The target is a DNA-binding protein from Streptococcus, or possibly one domain of it. The site is mostly helical: Leu22, Asn23, Thr26, Ile27 and Tyr30 form one stretch, Arg56, Ile59 and Arg63 another, and a third runs from the loop residues Asp85 and Glu86 through Ser88, Met89, His92, Leu93 and Lys95.

Target sequence: MQRLEVYKNYQHLYDLRMAILLNLSTIYLYNQDRNMCKQICYTLLEDAKNKKSYDRLAICYVRIGICTDDSKLIQKGFSLLELTDETSMLAHLKKEVETYHQPKEI

The binder is a nanobody, numbered sequentially along its chain.

Starting sequence: QVQLVESGGGLVQSGDSLRLSCTASGRSISIYAMGWYRQAPGKRRELVADIDTEGRTDYADSVKGRFTISRDNTKDTVYLQMNSLKPEDTAVYYCNALNTLTMNSYWGKGTQVTVSS

Backbone model:
């Protein structure tokens, strides 16, 4: 067995795990389980930073912000996308805030 | 994973109506939030209207009351009815499909709408 093939399989499984975690964070957000959504998003955030993925960073910042009532973190996530052409993702994340973030005061 | 084709664009006069269509292939649109976006020369692409999987709609302020988005999942088609068109509506209009679970999105090639005064 070549070491390169083992390395490629590990990278594939790791990336699959991150994709599954992203899907789970969506499900937990929609079910209003803020603790589980938040915990999953912290794992995703670490990976997004390592890969310099602005899309994943923005998703994580917005969802963590919803889950912790942190409006500044939400705006940080929006700001990452406002300089890009990811206009559908930005529109969707704004709807997530509107639906799932109900802060008591600003 | 899904391929989108827009149609219905063209050159019209101010005050006219147009209906844009976006037909999907490869996957049913029932699993996607669908949207129309537009880009005028020298400007960023902006949301015009979107419609979620349950039929709930949103509109840009500049088009509220004039444009209507709808979806027909049995035909895998999303529509944009554009009434009372203005020169400011001149743009390339793009269809977008967003999987809100995976956060993957797919874009059409766009259709030109030109509104002369």
């Amino acid at each position: 067995m070549q070491r390169l093939e083992v390395y490629k399989n590990y990278q594939h499984l790791y990336d699959l795990r991150m994709a599954i975690l992203l899907n789970l964070s969506t499900i937990y957000l929609y079910n209003q389980d803020r603790n589980m959504c938040k915990q999953i998003c912290y794992t995703l955030l670490e990976d997004a930073k390592n890969k310099k993925s602005y899309d994943r960073l923005a998703i994580c910042y917005v969802r963590i912000g919803i889950c912790t009532d942190d409006s500044k973190l939400i705006q940080k996530g929006f700001s990452l996308l406002e300089l890009t052409d990811e206009t559908s993702m930005l529109a969707h994340l704004k709807k997530e805030v509107e639906t799932y973030h109900q802060p008591k005061e600003i | 994973q899904v391929q989108l084709v827009e149609s219905g664009g063209g050159l019209v006069q101010s005050g006219d109506s147009l209906r844009l269509s976006c037909t999907a292939s490869g996957r049913s649109i029932s699993i996607y939030a669908m949207g129309w976006y537009r880009q005028a020369p020298g400007k960023r692409r902006e949301l015009v209207a979107d419609i979620d999987t349950e039929g709930r709609t949103d509109y840009a302020d500049s088009v509220k009351g004039r444009f209507t988005i709808s979806r027909d999942n049995t035909k895998d088609t999303v529509y944009l009815q554009m009434n009372s068109l203005k020169p400011e509506d001149t743009a390339v209009y793009y269809c977008n499909a967003l999987n809100t679970l995976t956060m993957n999105s797919y874009w059409g090639k766009g259709t030109q709408v030109t509104v002369s005064s």

At the outset, the binder's CDR3 lays Leu98 and Thr100 against the target's His92, while its CDR2 meets target Lys95 through Asp50 and Asp58. Each trial mutates the best design so far, the incumbent. Every structure, and every gain or loss described here, is a computational estimate rather than a measurement.

Trial 1 pairs D58Y with L101V, and the prediction is far worse than for the starting design. Binder Leu101 had rested on the target's Asn23, Thr26 and Ile27, with a backbone hydrogen bond to Thr26. Valine has less reach, and tyrosine removes an acid beside target Lys95. Either could matter, but the variant has no reliable pose to inspect.

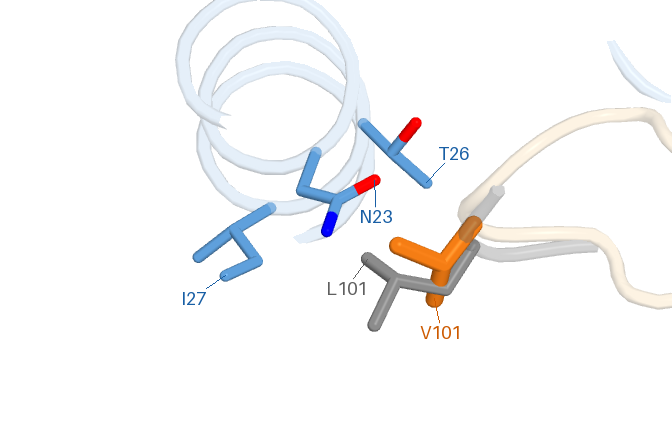
L101V overlaid on the earlier pose near target Asn23, Thr26 and Ile27, with the old side chain gray, the new one orange and target residues blue. In every panel, a dashed line is a polar contact in that particular model; only those that persist from model to model count as bonds in the text.

With D58L and S105G in place in trial 2, the target is predicted to be engaged far more weakly. Leucine cannot complement the charge of target Lys95, and glycine may loosen CDR3 where serine had grazed target Ser88. The model finds no convincing placement, so both explanations are guesses.

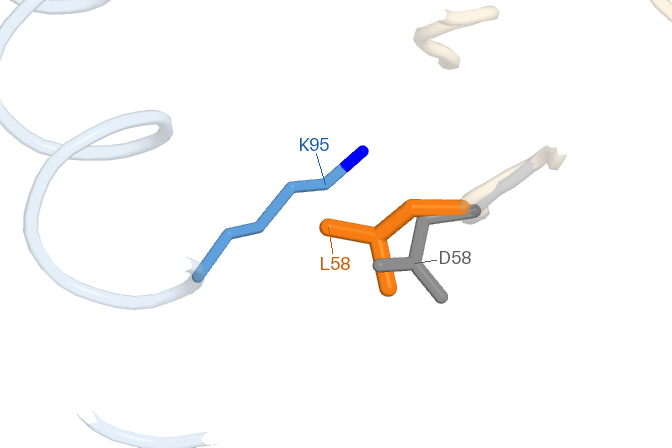
D58L overlaid on the earlier pose beside target Lys95.

In trial 3, the computed effect of D58E and L98H on binding is strongly negative. Glutamate keeps the charge near target Lys95 but lengthens the side chain, while histidine puts a polar ring where leucine met target His92. Retaining the acid is not enough here, and the pose is again uncertain.

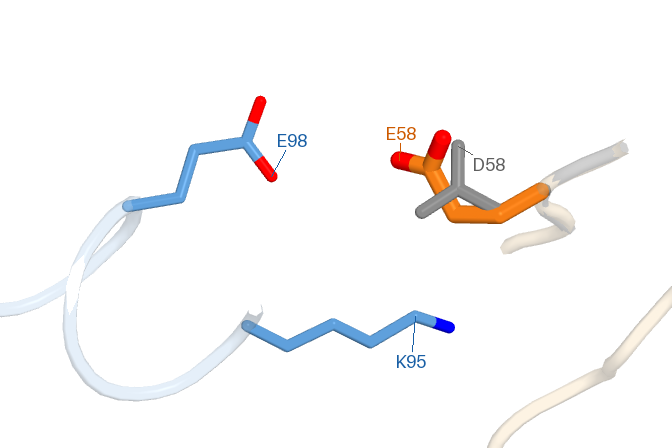
D58E overlaid on the earlier pose, with target Lys95 and Glu98.

Trial 4's binder, with D50S, L98R and L101Y, is expected to bind far less avidly than the incumbent. It gives up the acid that formed a salt bridge with target Lys95 and trades two interface leucines for larger, more polar residues. No dependable complex emerges to separate these effects.

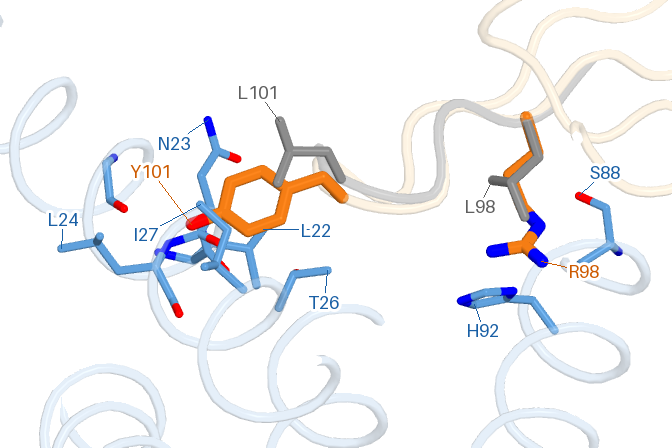
L101Y and L98R overlaid on the earlier pose, with target Asn23, Thr26, Ile27, Ser88 and His92.

Trial 5 tests D50Y and L101H, which are predicted to do far worse than the incumbent. The same salt bridge loses its acid, and histidine offers target Ile27 a less greasy partner than leucine did. Both are plausible costs, though the binder's position is unresolved.

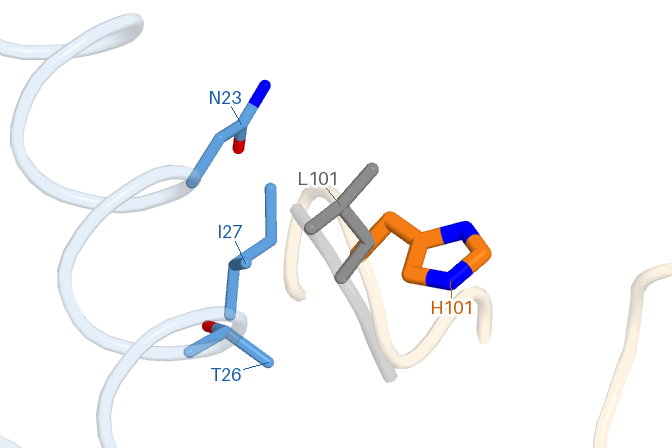
L101H overlaid on the earlier pose by target Asn23, Thr26 and Ile27.

With L101W and M103F in trial 6, the modelled binder engages the target better than the incumbent does. Trp101 retains the target's Asn23, Thr26 and Ile27 and reaches Tyr30, although the backbone bond to Thr26 goes. Phe103 keeps methionine's partners, target Ile59, Met89, His92 and Leu93, and adds Arg63. New hydrogen bonds join binder Thr102's backbone to target Arg56, and binder Ser105 to target Ser88. The broad rings probably cover more surface, and both mutations carry forward.

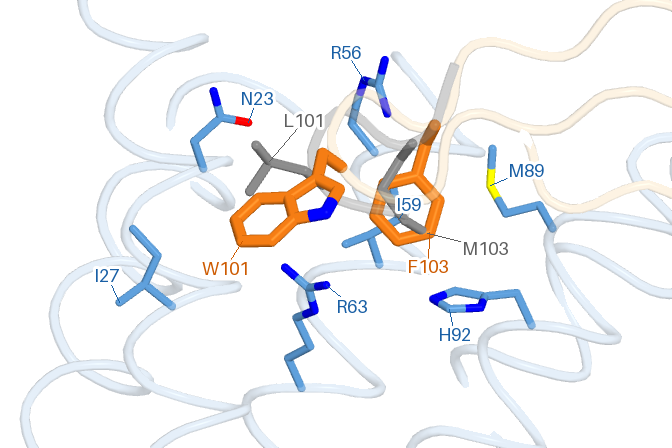
M103F and L101W among target Asn23, Ile27, Ile59, Arg63, Met89 and His92.

The predicted effect of trial 7's A33K, L98F and T100L is positive. Phe98 adds target Met89 to leucine's contacts with Ser88 and His92. Leu100 stays against target His92, and Lys33 in CDR1 only brushes it. The binder's Arg44 and Arg45 gain hydrogen bonds, while Asp50 and Asp58 let go of target Lys95 and Asn96 loses its bond to target Ser88. Extra nonpolar packing may outweigh those losses. All three mutations join the incumbent.

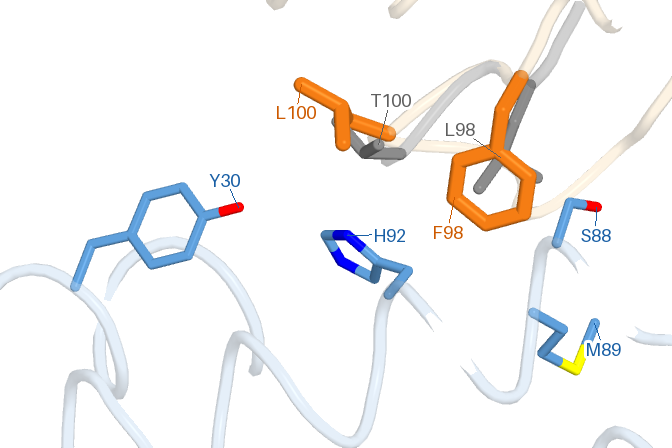
L98F and T100L with target Tyr30, Ser88, Met89 and His92.

Carrying F98I and L100Y, the binder of trial 8 should bind far less avidly, by the model's estimate. Isoleucine replaces the flat ring lying on target Ser88, Met89 and His92 with a branched chain, and tyrosine adds bulk beside His92. A shape mismatch is possible, but there is no trustworthy pose to confirm it.

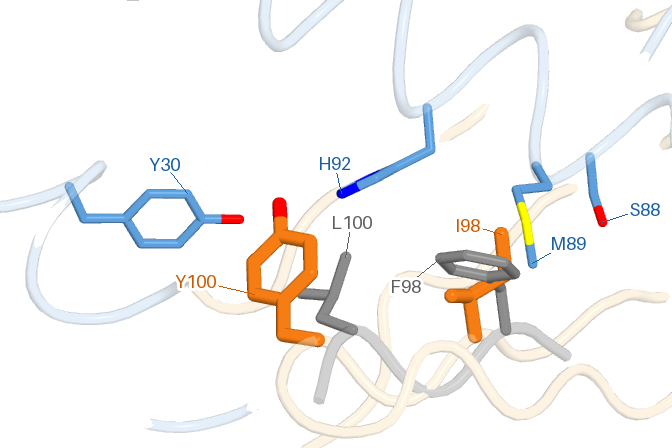
F98I and L100Y with target Tyr30, Ser88, Met89 and His92.

Trial 9 combines D58G and F103L, and the computed result is far worse. The incumbent's Asp58 contact varies between models, and here it forms a salt bridge with target Lys95, close to the like-charged Glu98. Glycine abandons that pairing, and leucine may underfill the space Phe103 occupied among target Leu22, Ile59, Met89 and Leu93. The variant fails to settle into a clear pose.

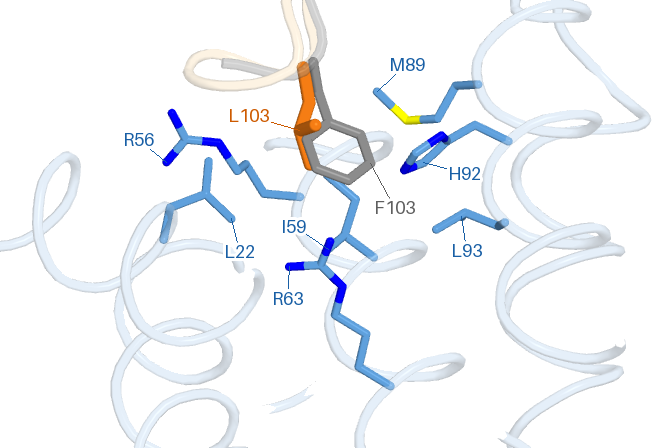
F103L amid target Leu22, Ile59, Arg63, Met89, His92 and Leu93.

With D58S and N104F in trial 10, predicted engagement falls far below the incumbent's. Ser58 only skims target Lys95, and Phe104 finds no lasting partner where asparagine had lightly touched target Arg56. The binder's Arg45 also loses hydrogen bonds to target Asp85 and Thr87. The new ring appears to buy nothing to offset the missing salt bridge.

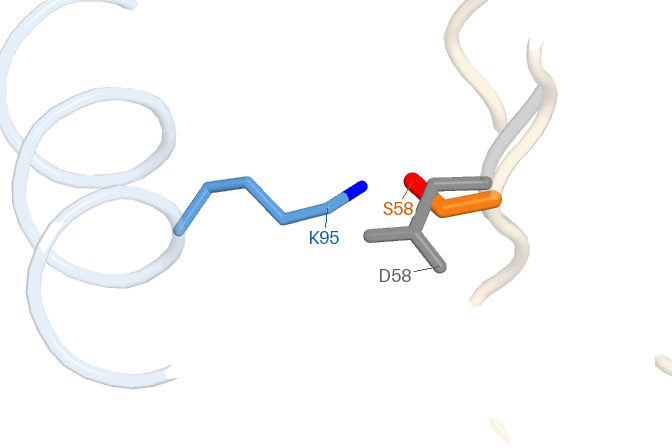
D58S beside target Lys95.

In trial 11, F98L, W101F and N104E have a large negative effect on predicted binding. Leu98 keeps only target His92, Phe101 no longer reaches target Ile27, and Glu104 makes no stable contact, even with target Arg56. The binder's hydrogen bonds from Thr102 and Ser105 also disappear. Shrinking two aromatic residues probably leaves the loop less well seated.

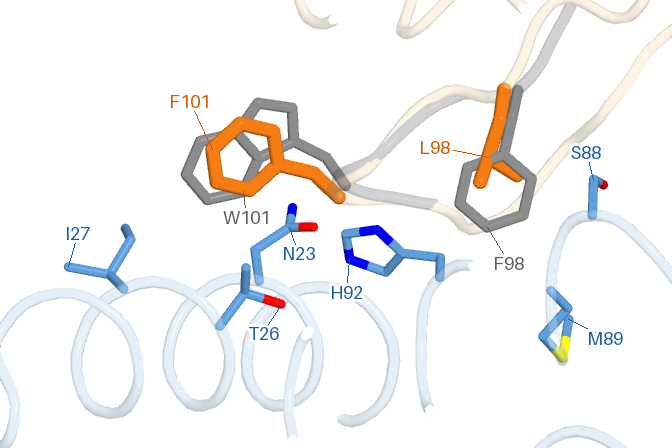
W101F and F98L with target Asn23, Thr26, Ile27, Ser88, Met89 and His92.

The binder with D58A, F103L and S105G, trial 12, is expected to hold the target far less avidly. Of phenylalanine's broad set of target partners, Leu103 retains just Ile59. Ala58 leaves target Lys95, and Gly105 lacks the hydroxyl that bonded to target Ser88. Blame is hard to divide, but being hydrophobic does not seem sufficient at position 103.

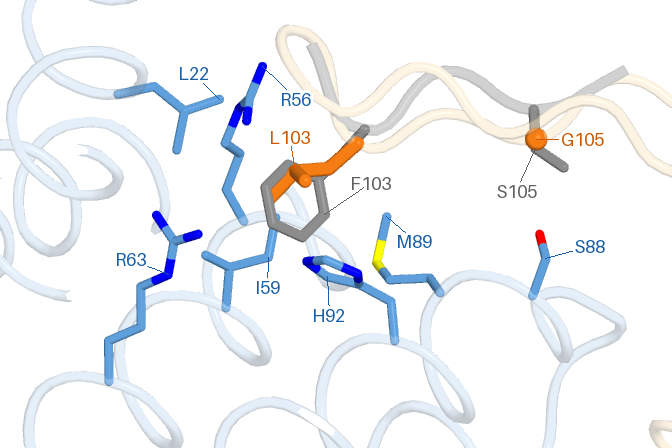
F103L and S105G with target Leu22, Ile59, Ser88, Met89 and His92.

Trial 13 brings D58Y, F98L and L100F, and its prediction is far worse than the incumbent's. Phe100 extends beyond target His92 to Thr26 and Tyr30. However, Leu98 drops target Ser88 and Met89, and Tyr58 merely leans on target Lys95 where aspartate paired with its charge. The wider reach at position 100 apparently cannot compensate.

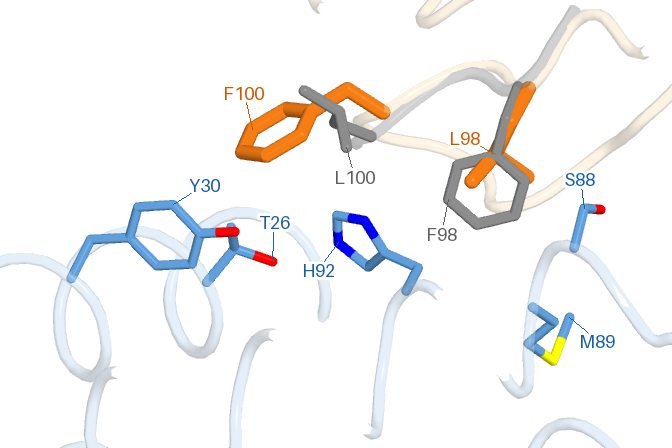
F98L and L100F with target Thr26, Tyr30, Ser88, Met89 and His92.

With Y32F, T102P and F103M in trial 14, the target is engaged better in the model. Pro102 exchanges a backbone hydrogen bond to target Arg56 for packing against Leu22, and may stiffen CDR3. The restored Met103 gives up target Leu22 and Arg63 but holds Ile59, Met89, His92 and Leu93. Phe32 stays off the target. The binder's Leu100 gains target Thr26 and its Asn96 bonds to target Ser88 again, although Arg44 loses contacts and Lys33 nears the like-charged target Lys95. The three mutations are kept, with none individually credited.

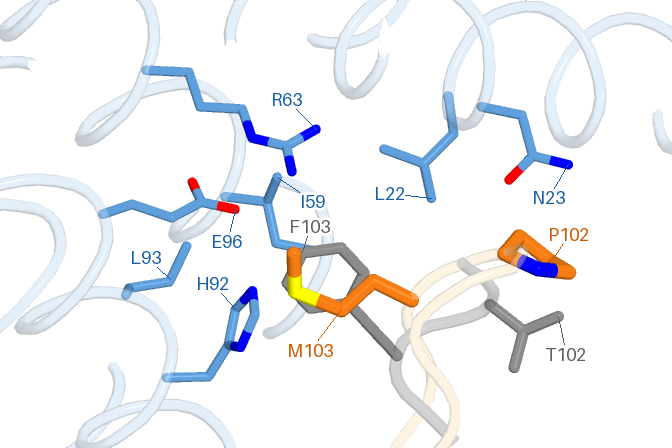
F103M and T102P with target Leu22, Ile59, Arg63, His92 and Leu93.

The estimated effect of L100Y, M103R and S105G in trial 15 is strongly negative. Arginine brings a charge to methionine's largely nonpolar niche, near target Arg63. Tyrosine may crowd the space leucine filled between target Thr26, Tyr30 and His92, and glycine cannot make serine's side-chain bonds to target Glu86 and Ser88. With no credible pose, these remain inferences.

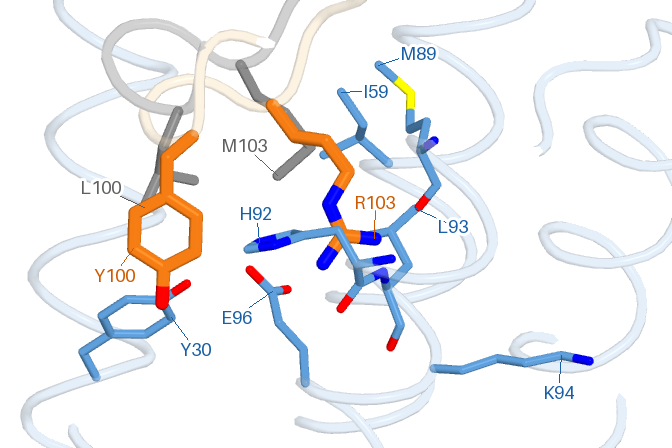
M103R and L100Y overlaid on the earlier pose, with target Tyr30, Ile59, Met89, His92 and Leu93.

Trial 16's binder, with P102T and M103H, is predicted to bind far less avidly. Thr102 loses proline's contact with target Leu22. His103 picks up that residue and keeps target Ile59 and Met89, but misses His92 and Leu93. Binder Asp58 regains its salt bridge without rescuing the design. Earlier incumbents tolerated threonine at 102, which casts suspicion on the polar histidine.

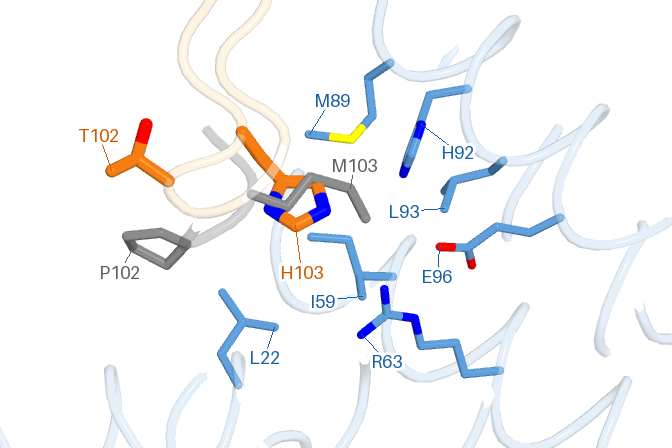
M103H and P102T with target Leu22, Ile59, Met89, His92 and Leu93.

Trial 17 introduces F98M, L100G and N104H, and is computed to be far worse. Met98 preserves the contacts with target Met89 and His92, and His104 is as marginal as asparagine was. Gly100, though, gives up target Thr26, Tyr30 and His92 for a faint touch on Asn23, and binder Ser105 loses its hydrogen bonds. Removing the leucine side chain looks the likeliest cost.

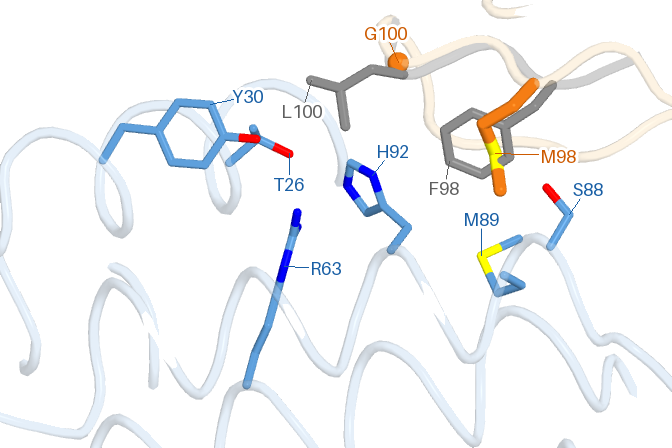
F98M and L100G with target Thr26, Tyr30, Met89 and His92.

With W101L, N104T and S105I in trial 18, modelled engagement is far poorer than the incumbent's. Leucine offers less surface than tryptophan to target Asn23, Thr26 and Ile27, and isoleucine has no hydroxyl for target Glu86 and Ser88. Threonine replaces a residue with only glancing contacts. The predicted complex is too uncertain to show which matters most.

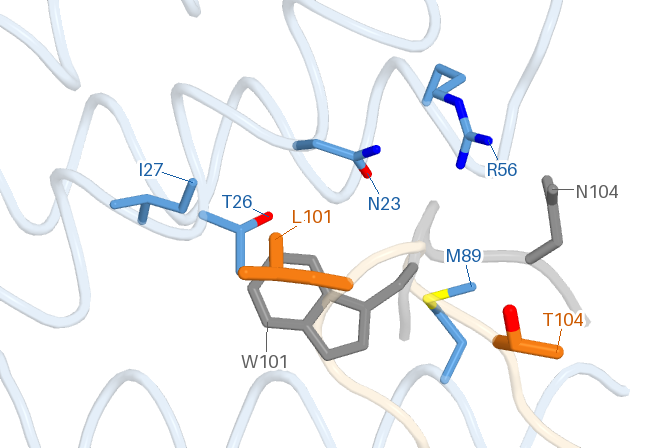
W101L and N104T with target Asn23, Thr26, Ile27, Arg56 and Met89.

In trial 19, the predicted effect of L100T and W101L is strongly negative. Both restore starting residues: Thr100 holds target His92 but not Thr26 or Tyr30, and Leu101 falls short of target Ile27. Binder Pro102 also comes away from target Leu22, suggesting that these neighboring loop residues support one another.

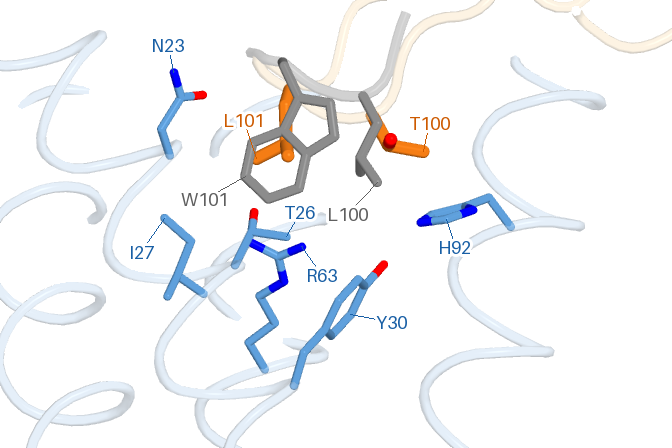
L100T and W101L with target Asn23, Thr26, Ile27, Tyr30 and His92.

The best design overall comes from trial 14 and carries Y32F, A33K, L98F, T100L, L101W and T102P. It is predicted to be far better than the start, with a confidently modelled interface.

Final sequence: QVQLVESGGGLVQSGDSLRLSCTASGRSISIFKMGWYRQAPGKRRELVADIDTEGRTDYADSVKGRFTISRDNTKDTVYLQMNSLKPEDTAVYYCNAFNLWPMNSYWGKGTQVTVSS

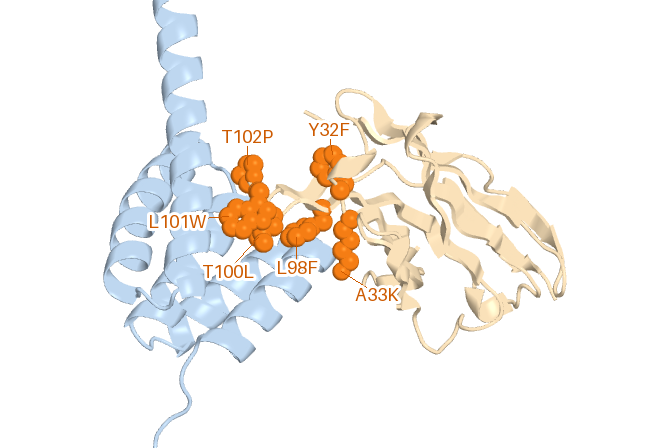
The final complex, target pale blue and binder pale orange, with side chains that differ from the start as orange spheres.

For this target, the predictions favor a CDR3 rich in well-fitted nonpolar side chains. Phe98 covers the target's Met89 and His92, Leu100 spans its Thr26, Tyr30 and His92, Trp101 lies across its Asn23, Thr26 and Ile27, and Pro102 meets its Leu22. Position 103 suits methionine or phenylalanine, both of which reach target Ile59, Met89, His92 and Leu93. Around this core, the models favor small polar residues, with binder Asn96 and Ser105 bonding to target Ser88. The framework's Tyr37, Arg45 and Trp107 hold the target stretch from Asp85 to Ser88.

The predictions argue against shrinking the binder's side chains at 98, 100 or 101, putting tyrosine at 100, placing leucine, histidine or arginine at 103, or removing the hydroxyl at 105. Every variant that replaced Asp50 or Asp58 also fared poorly, although neither makes a steady contact in the final model. Since all the mutations came in groups, these preferences are firmer as a pattern than for any single residue.